Scientist: The target is a bacterial acylphosphatase: MKHFNITITGKVQGVFFRKYTLEQAIQLGVKGFVRNEPNGNVYCEVEGEGLELQQFIEWCQKGSPMSDVAKVEIVEGVFRGFTHFTIQR

The starting binder is this nanobody, with both chains numbered sequentially: QVQLQESGGGLVQPGGSLRLSCAASGFTFGSYSMSWVRQAPGEGREWVSDIVDNGVTTLYADSVKGRFTIARDNVKNTLYLLMDSLKSDDTAVYYCARNRVFFGGPLEVIDHWGQGTQVTVSS

Here is the predicted structure of the unmutated complex.
Amino acid sequence: MKHFNITITGKVQGVFFRKYTLEQAIQLGVKGFVRNEPNGNVYCEVEGEGLELQQFIEWCQKGSPMSDVAKVEIVEGVFRGFTHFTIQR
Amino acid sequence: QVQLQESGGGLVQPGGSLRLSCAASGFTFGSYSMSWVRQAPGEGREWVSDIVDNGVTTLYADSVKGRFTIARDNVKNTLYLLMDSLKSDDTAVYYCARNRVFFGGPLEVIDHWGQGTQVTVSS
């Protein structure tokens, strides 16, 4: 189990990005949260096994249908033990 | 064949900055994820950062977050590591590495290593 802090830059707010992220997280079985940032970025923390996390990150590069993902920056962090995946404010 | 040649290492004071470069040849650079890995004296190799083939996604070890920036130029076939706010703990040989998979975790997924460049942060 690993923990990643993910910052997604681009046209990523107002395009249902967080809704699609939640759907992907449930489908892959990863836990954590996603939120919009005041600076226009989407921020996510995610925990899971290596393969599921890799697939989740690959989705983040594509984003929601109306999004335009320019960068995905990831920092490995300390495992926190999330039990759900949620949309945060 | 596959060649990775690092440069830009040197002696720097704590709080200083360095820019490492890695010239790649012998393969289609833009088709591969790349890594920086470092090895301090007497220690094992420690993964530092990854970047995906097209540069969109980057991944950092917690120990370097906010201080190091990985980048690539697929036209010049060059990988970079911009190192700011250097500490004595950053003293190591820094290796450019080619990955079989992006975000592969264990160093076993690396299929080619450069020769390394020494970074020394003196106190």

Colleague: Every structure and binding outcome here is a computed prediction, not a measurement.

Scientist: Would p.Leu59Thr, in CDR2, make the binder better?

Colleague: Probably not; it looks far worse. The binder's Leu59 rests against the target's Phe4 and Ile74, and with threonine no reliable pose emerges. A shorter, more polar side chain presumably covers that hydrophobic pair poorly. The starting design remains the current lead.

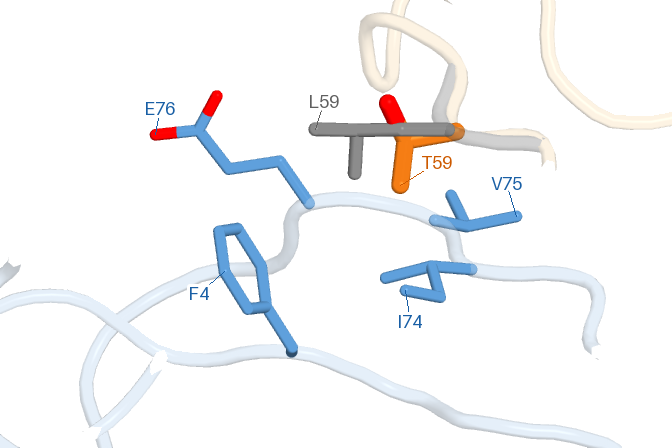
The p.Leu59Thr variant is laid onto the earlier pose near target Phe4 and Ile74, with the old side chain gray, the new one orange and target residues blue. These views use one predicted model apiece and draw its polar contacts as dashes; the discussion ignores those that don't recur across predictions.

Scientist: What is the verdict on p.Thr57Tyr, also in CDR2?

Colleague: Strongly detrimental, by prediction. The binder's Thr57 hydrogen-bonds to target Gln61 and lies against Val72 and Ile74. The tyrosine variant cannot be placed with confidence, perhaps because the ring is too large for that space.

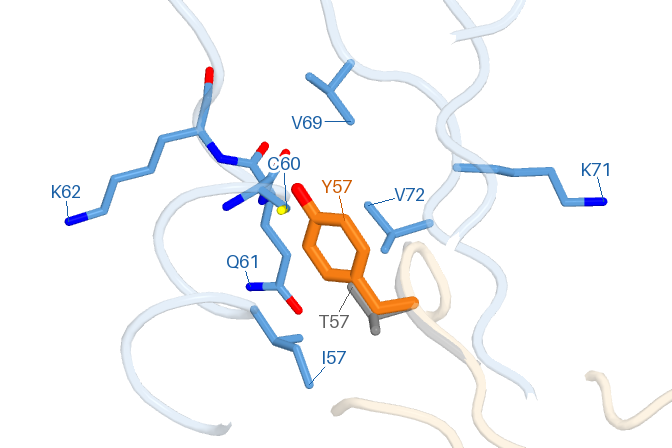
The p.Thr57Tyr variant is overlaid on the earlier pose, beside target Ile57, Gln61 and Val72.

Scientist: Does p.Thr58Lys give the target a stronger partner than the current lead?

Colleague: No, a weaker one is predicted. The backbone of binder Thr58 hydrogen-bonds to target Val72 and Ile74, as paired strands do, whereas lysine leaves the pose uncertain. Threonine branches at its beta carbon and favors an extended backbone, so it may support this pairing better.

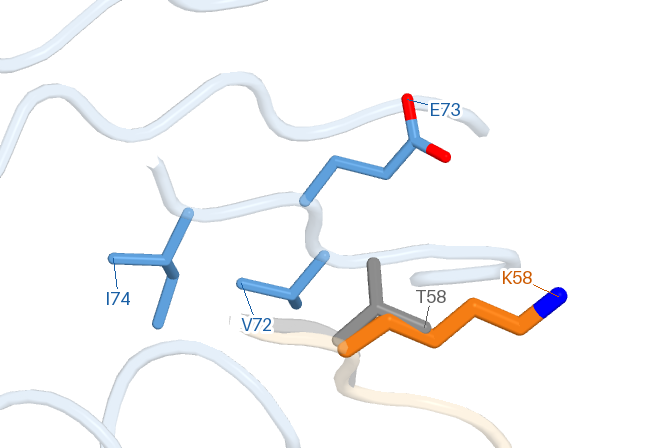
The p.Thr58Lys edit is shown with target Val72, Glu73 and Ile74.

Scientist: Does p.Thr57Ile give the binder better affinity?

Colleague: Yes, far better predicted affinity. Isoleucine gives up threonine's hydrogen bond to target Gln61, but still touches Gln61, Val72 and Ile74 and also reaches the target's own Ile57. Meanwhile, binder Asn54 gains a hydrogen bond to Gln61. A nonpolar side chain seems to suit this largely hydrophobic spot between helix and strand. This variant becomes the current lead.

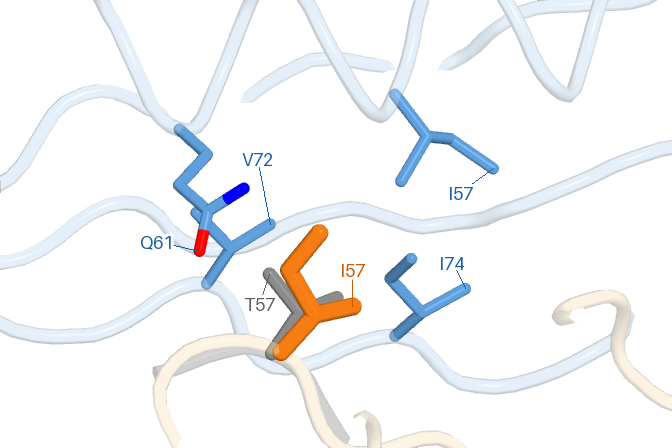
The p.Thr57Ile edit is shown among target Ile57, Gln61, Val72 and Ile74.

Scientist: Is p.Phe103Gly, in CDR3, likely to gain or lose affinity?

Colleague: It is expected to lose a great deal. The binder's Phe103 lies against target Lys2, Phe4, Gly50, Leu53 and Gln54. Glycine only grazes Lys2, Phe4 and Gln54, and binder Val56 also loses contact with target Lys71. Removing the ring probably leaves that patch uncovered and loosens the loop.

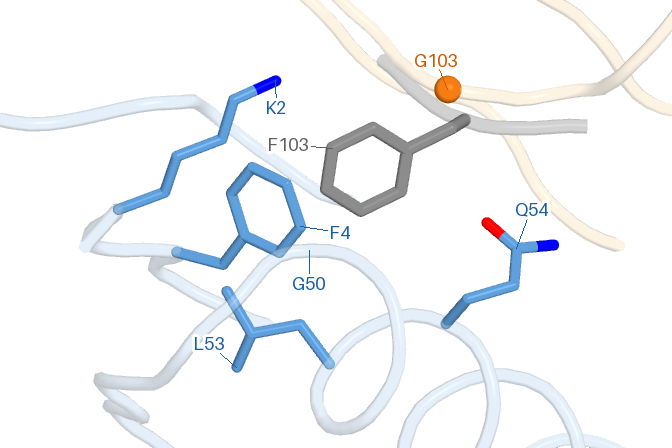
The p.Phe103Gly edit appears with target Lys2, Phe4, Gly50, Leu53 and Gln54.

Scientist: Does p.Thr58Trp make the binder less effective?

Colleague: Yes, much less effective in the prediction. Tryptophan keeps the backbone bonds to target Val72 and Ile74 and adds contact with Lys71, while binder Phe103 reaches target Ile57. Those gains do not explain the drop. As with lysine, losing threonine's preference for a strand may matter.

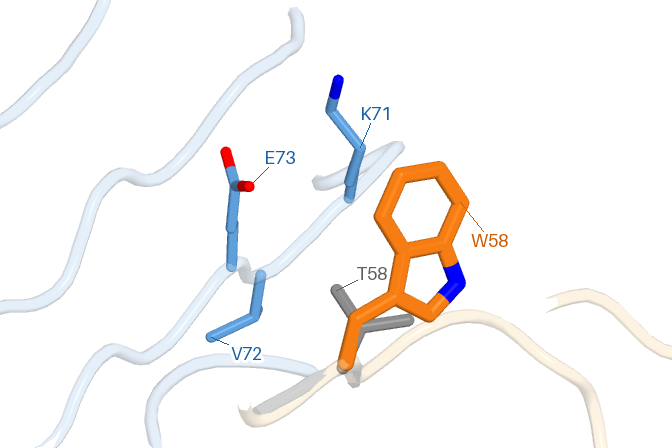
The p.Thr58Trp edit appears beside target Lys71, Val72 and Glu73.

Scientist: Would p.Val56Tyr, in CDR2, improve the binder?

Colleague: Probably not; it looks much worse. In the current lead, Val56 touches target Gln61 and Lys71 and makes a backbone hydrogen bond with Val72. Tyrosine keeps that bond and the Gln61 contact but loses Lys71, and binder Asn54 no longer bonds to Gln61. The bulky ring may disturb the local fit.

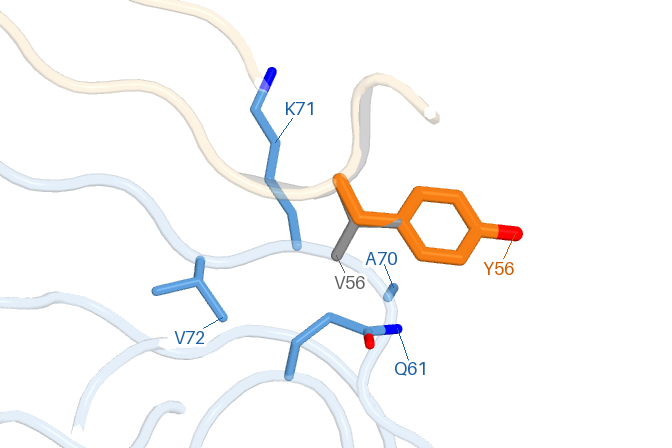
The p.Val56Tyr edit is drawn with target Gln61, Lys71 and Val72.

Scientist: And the verdict on p.Phe103Ile?

Colleague: Predicted to be highly detrimental. Phenylalanine spans the target surface from Lys2 and Phe4 to the helix around Gln54, but isoleucine yields no dependable pose. Being hydrophobic is apparently not enough here; the ring's reach or flat shape may be needed.

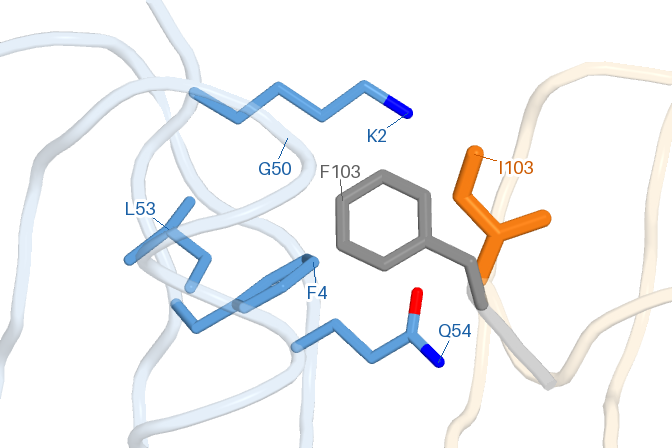
The p.Phe103Ile variant is laid onto the earlier pose near target Phe4, Leu53 and Gln54.

Scientist: Does the target get a stronger partner with p.Gly104Pro, in CDR3?

Colleague: Yes, a stronger one, as modelled. Proline retains the backbone hydrogen bond that glycine makes to target Lys2 and adds packing against Phe4. The backbone of binder Phe102 also gains a bond to target Gln54. Proline offers nonpolar surface and may steady the loop. The current lead now carries p.Thr57Ile/p.Gly104Pro.

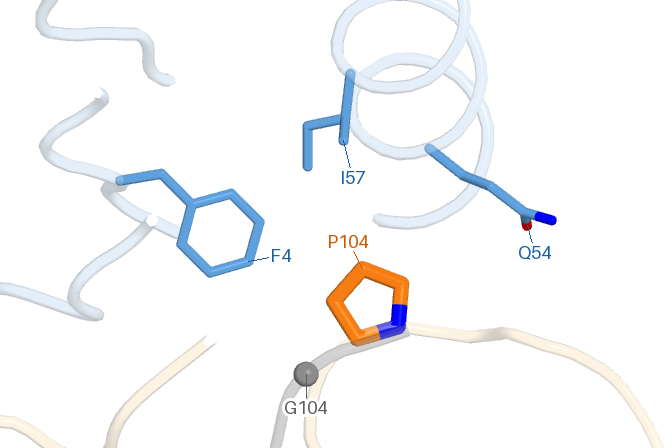
The p.Gly104Pro edit is shown with target Phe4, Gln54 and Ile57.

Scientist: Does p.Ile57Phe give the binder better affinity than the current lead has?

Colleague: No, far poorer predicted affinity. The binder's Ile57 nestles against target Ile57, Gln61 and Val72, while the phenylalanine variant has no convincing placement. Together with tyrosine, this suggests that an aromatic ring fits badly here, with or without a hydroxyl.

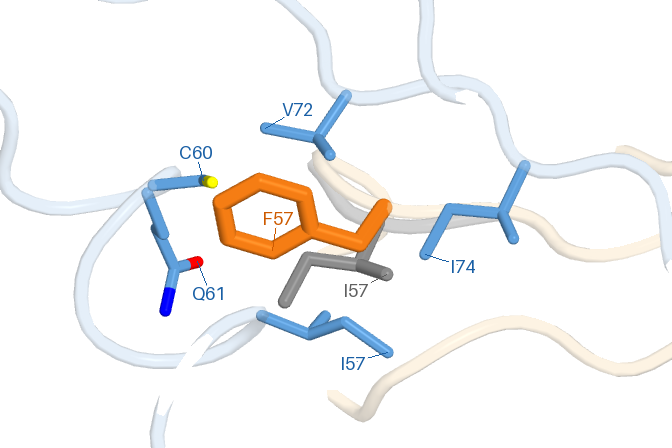
The p.Ile57Phe variant is overlaid on the earlier pose among target Ile57, Cys60, Gln61 and Val72.

Scientist: Is p.Pro106Ser, further along CDR3, likely to gain or lose affinity?

Colleague: A large gain is predicted. Neither proline nor serine makes lasting contact with the target, but their neighbors' contacts change. Binder Phe102 now meets target Glu58, though it loses its backbone bond to Gln54. Binder Phe103 reaches target Leu51, and binder Pro104 reaches target Ile57. The effect seems indirect: lifting proline's backbone constraint may let the loop settle along the helix. The current lead becomes p.Thr57Ile/p.Gly104Pro/p.Pro106Ser.

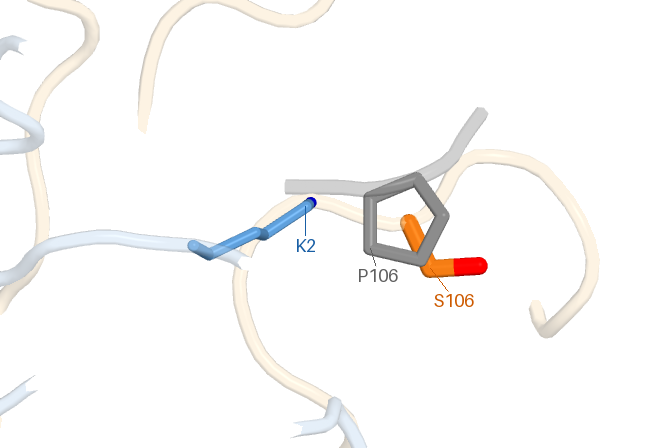
The p.Pro106Ser edit is drawn with target Lys2.

Scientist: Does p.Phe102Arg, in the same loop, render the binder less effective?

Colleague: Yes, it is predicted to be less effective. The binder's Phe102 lies along target Gln54, Ile57 and Glu58, and arginine trades that packing for a hydrogen bond to Gln61. Binder Phe103 shifts from target Gly50 and Leu51 to Glu58, and binder Pro104 loses target Phe4. The polar bond apparently cannot repay the lost packing.

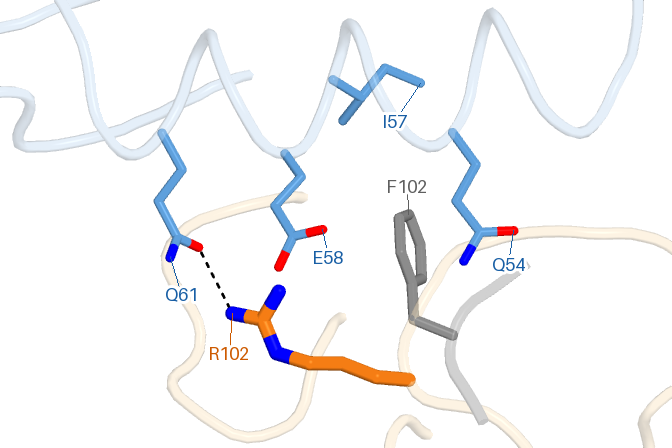
The p.Phe102Arg edit appears with target Gln54, Ile57, Glu58 and Gln61.

Scientist: Would p.Pro104Tyr make the binder better?

Colleague: Probably not; it looks far worse. The binder's Pro104 sits against target Phe4, Gln54 and Ile57, and tyrosine leaves no trustworthy pose. It may both crowd that site and remove the bend that proline holds in the loop.

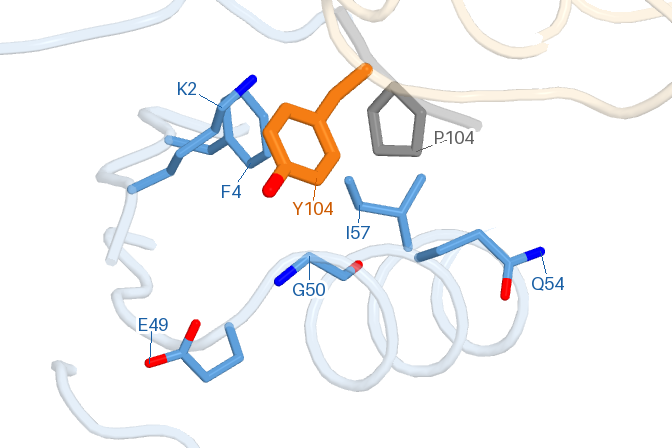
The p.Pro104Tyr variant is laid onto the earlier pose beside target Phe4, Gln54 and Ile57.

Scientist: What is the verdict on p.Phe102Ala?

Colleague: Severely detrimental, according to the prediction. Alanine keeps none of the ring's steady contacts with target Gln54, Ile57 and Glu58. Binder Ile57, Phe103 and Pro104 also lose target Ile57, Leu51 and Gln54, respectively, although Pro104 gains a backbone bond to Lys2. A methyl group is probably too short to brace the loop against the helix.

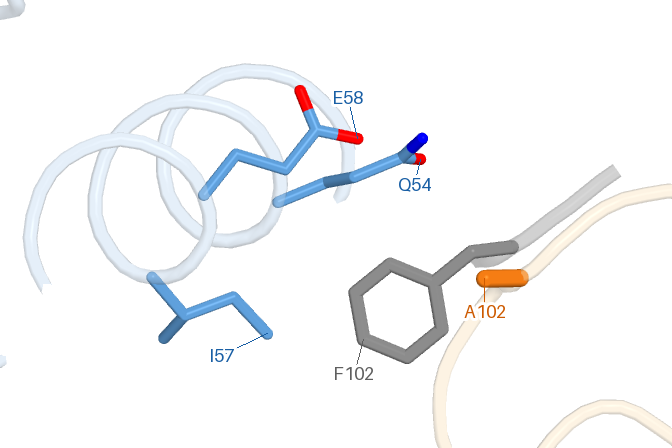
The p.Phe102Ala edit is shown beside target Gln54, Ile57 and Glu58.

Scientist: Does p.Gly105Trp, in CDR3, give the target a stronger partner?

Colleague: No, a weaker one is expected. The binder's Gly105 only brushes target Lys2, whereas tryptophan spreads over Lys2, Phe4, Gly50, Leu53, Gln54 and Ile57. However, binder Phe103 loses target Leu51, and binder Pro104 loses target Phe4 and Gln54. The new ring seems to compete with its neighbors for the same surface.

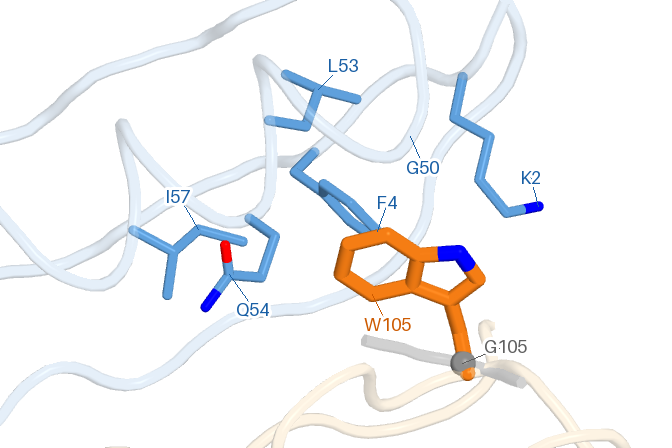
The p.Gly105Trp edit appears among target Lys2, Phe4, Gly50, Leu53, Gln54 and Ile57.

Scientist: With Ser106 now in the binder, does p.Ile57Phe give better affinity?

Colleague: No, predicted affinity is again far poorer. Isoleucine's fit against target Ile57, Gln61 and Val72 gives way to an uncertain pose. The change in CDR3 apparently makes no more room for a ring in CDR2.

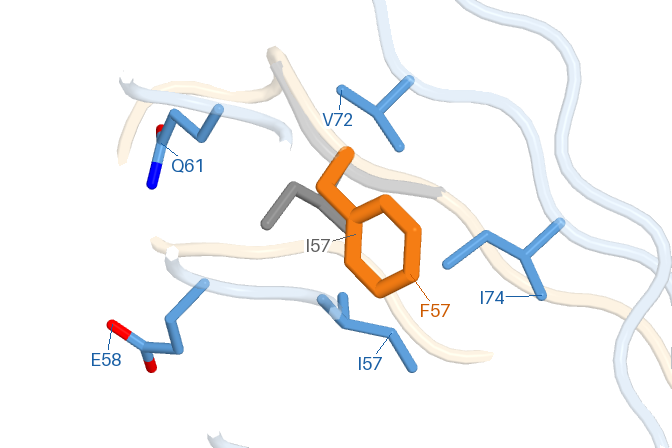
The p.Ile57Phe variant is overlaid on the earlier pose near target Ile57, Glu58, Gln61 and Val72.

Scientist: Is p.Val56Ile likely to gain or lose affinity?

Colleague: Likely neither; predicted affinity roughly holds. Like valine, isoleucine touches target Lys71 and bonds through its backbone to Val72, though it drops the Gln61 contact. A similar beta-branched side chain seems acceptable where tyrosine is not. The current lead keeps Val56.

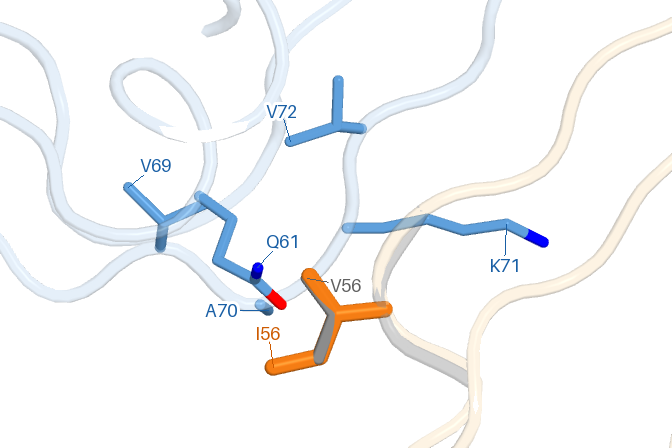
The p.Val56Ile edit is drawn with target Gln61, Lys71 and Val72.

Scientist: Does p.Phe103Asn make the binder less effective?

Colleague: Yes, far less effective, as computed. In the current lead, Phe103 covers target Gly50 and Leu51, while asparagine holds no stable contact. Binder Trp47 gains contact with target Glu76, and binder Phe102 regains its backbone bond to target Gln54, but these apparently do not compensate. As with glycine and isoleucine, the missing ring is the likely cost.

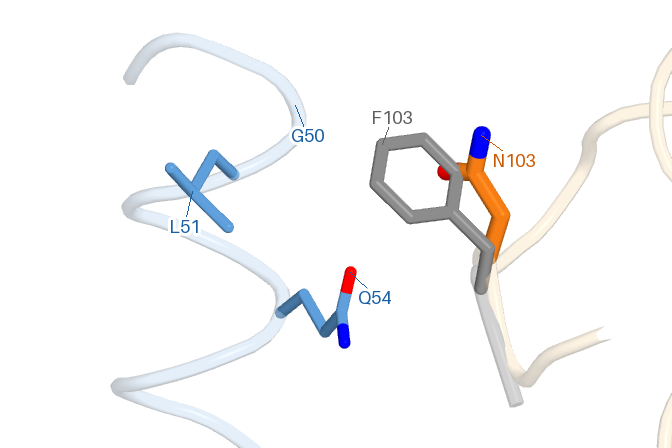
The p.Phe103Asn edit is shown with target Gly50, Leu51 and Gln54.

Scientist: Which design is best overall?

Colleague: The p.Thr57Ile/p.Gly104Pro/p.Pro106Ser variant, which is predicted to be far better than the start and has a confidently modelled interface: QVQLQESGGGLVQPGGSLRLSCAASGFTFGSYSMSWVRQAPGEGREWVSDIVDNGVITLYADSVKGRFTIARDNVKNTLYLLMDSLKSDDTAVYYCARNRVFFPGSLEVIDHWGQGTQVTVSS

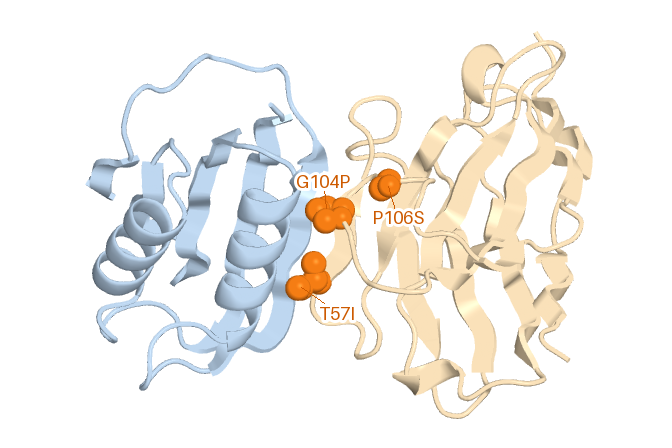
The whole final complex shows the target in pale blue and the binder in pale orange, with side chains that differ from the start as orange spheres.

Scientist: What does this target want from a binder?

Colleague: The predictions favor backbone pairing along the target strand from Val72 to Glu76, supplied by binder Val56, Thr58 and framework Tyr60. On the binder, they prefer valine or isoleucine at 56, isoleucine at 57, threonine at 58, and leucine at 59 to cover target Phe4 and Ile74. Binder Asn54 and Lys65 also contact the target, but they and Tyr60 are untested.

In CDR3, the predictions favor phenylalanines at 102 and 103 against the target helix, a compact proline at 104 beside target Phe4, glycine at 105, and serine over proline at 106. They disfavor aromatic rings at 56 through 58, lysine at 58, threonine at 59, smaller or polar replacements for either phenylalanine, and bulky rings at 104 or 105. Extra contact at one position is best judged alongside what its neighbors gain or lose.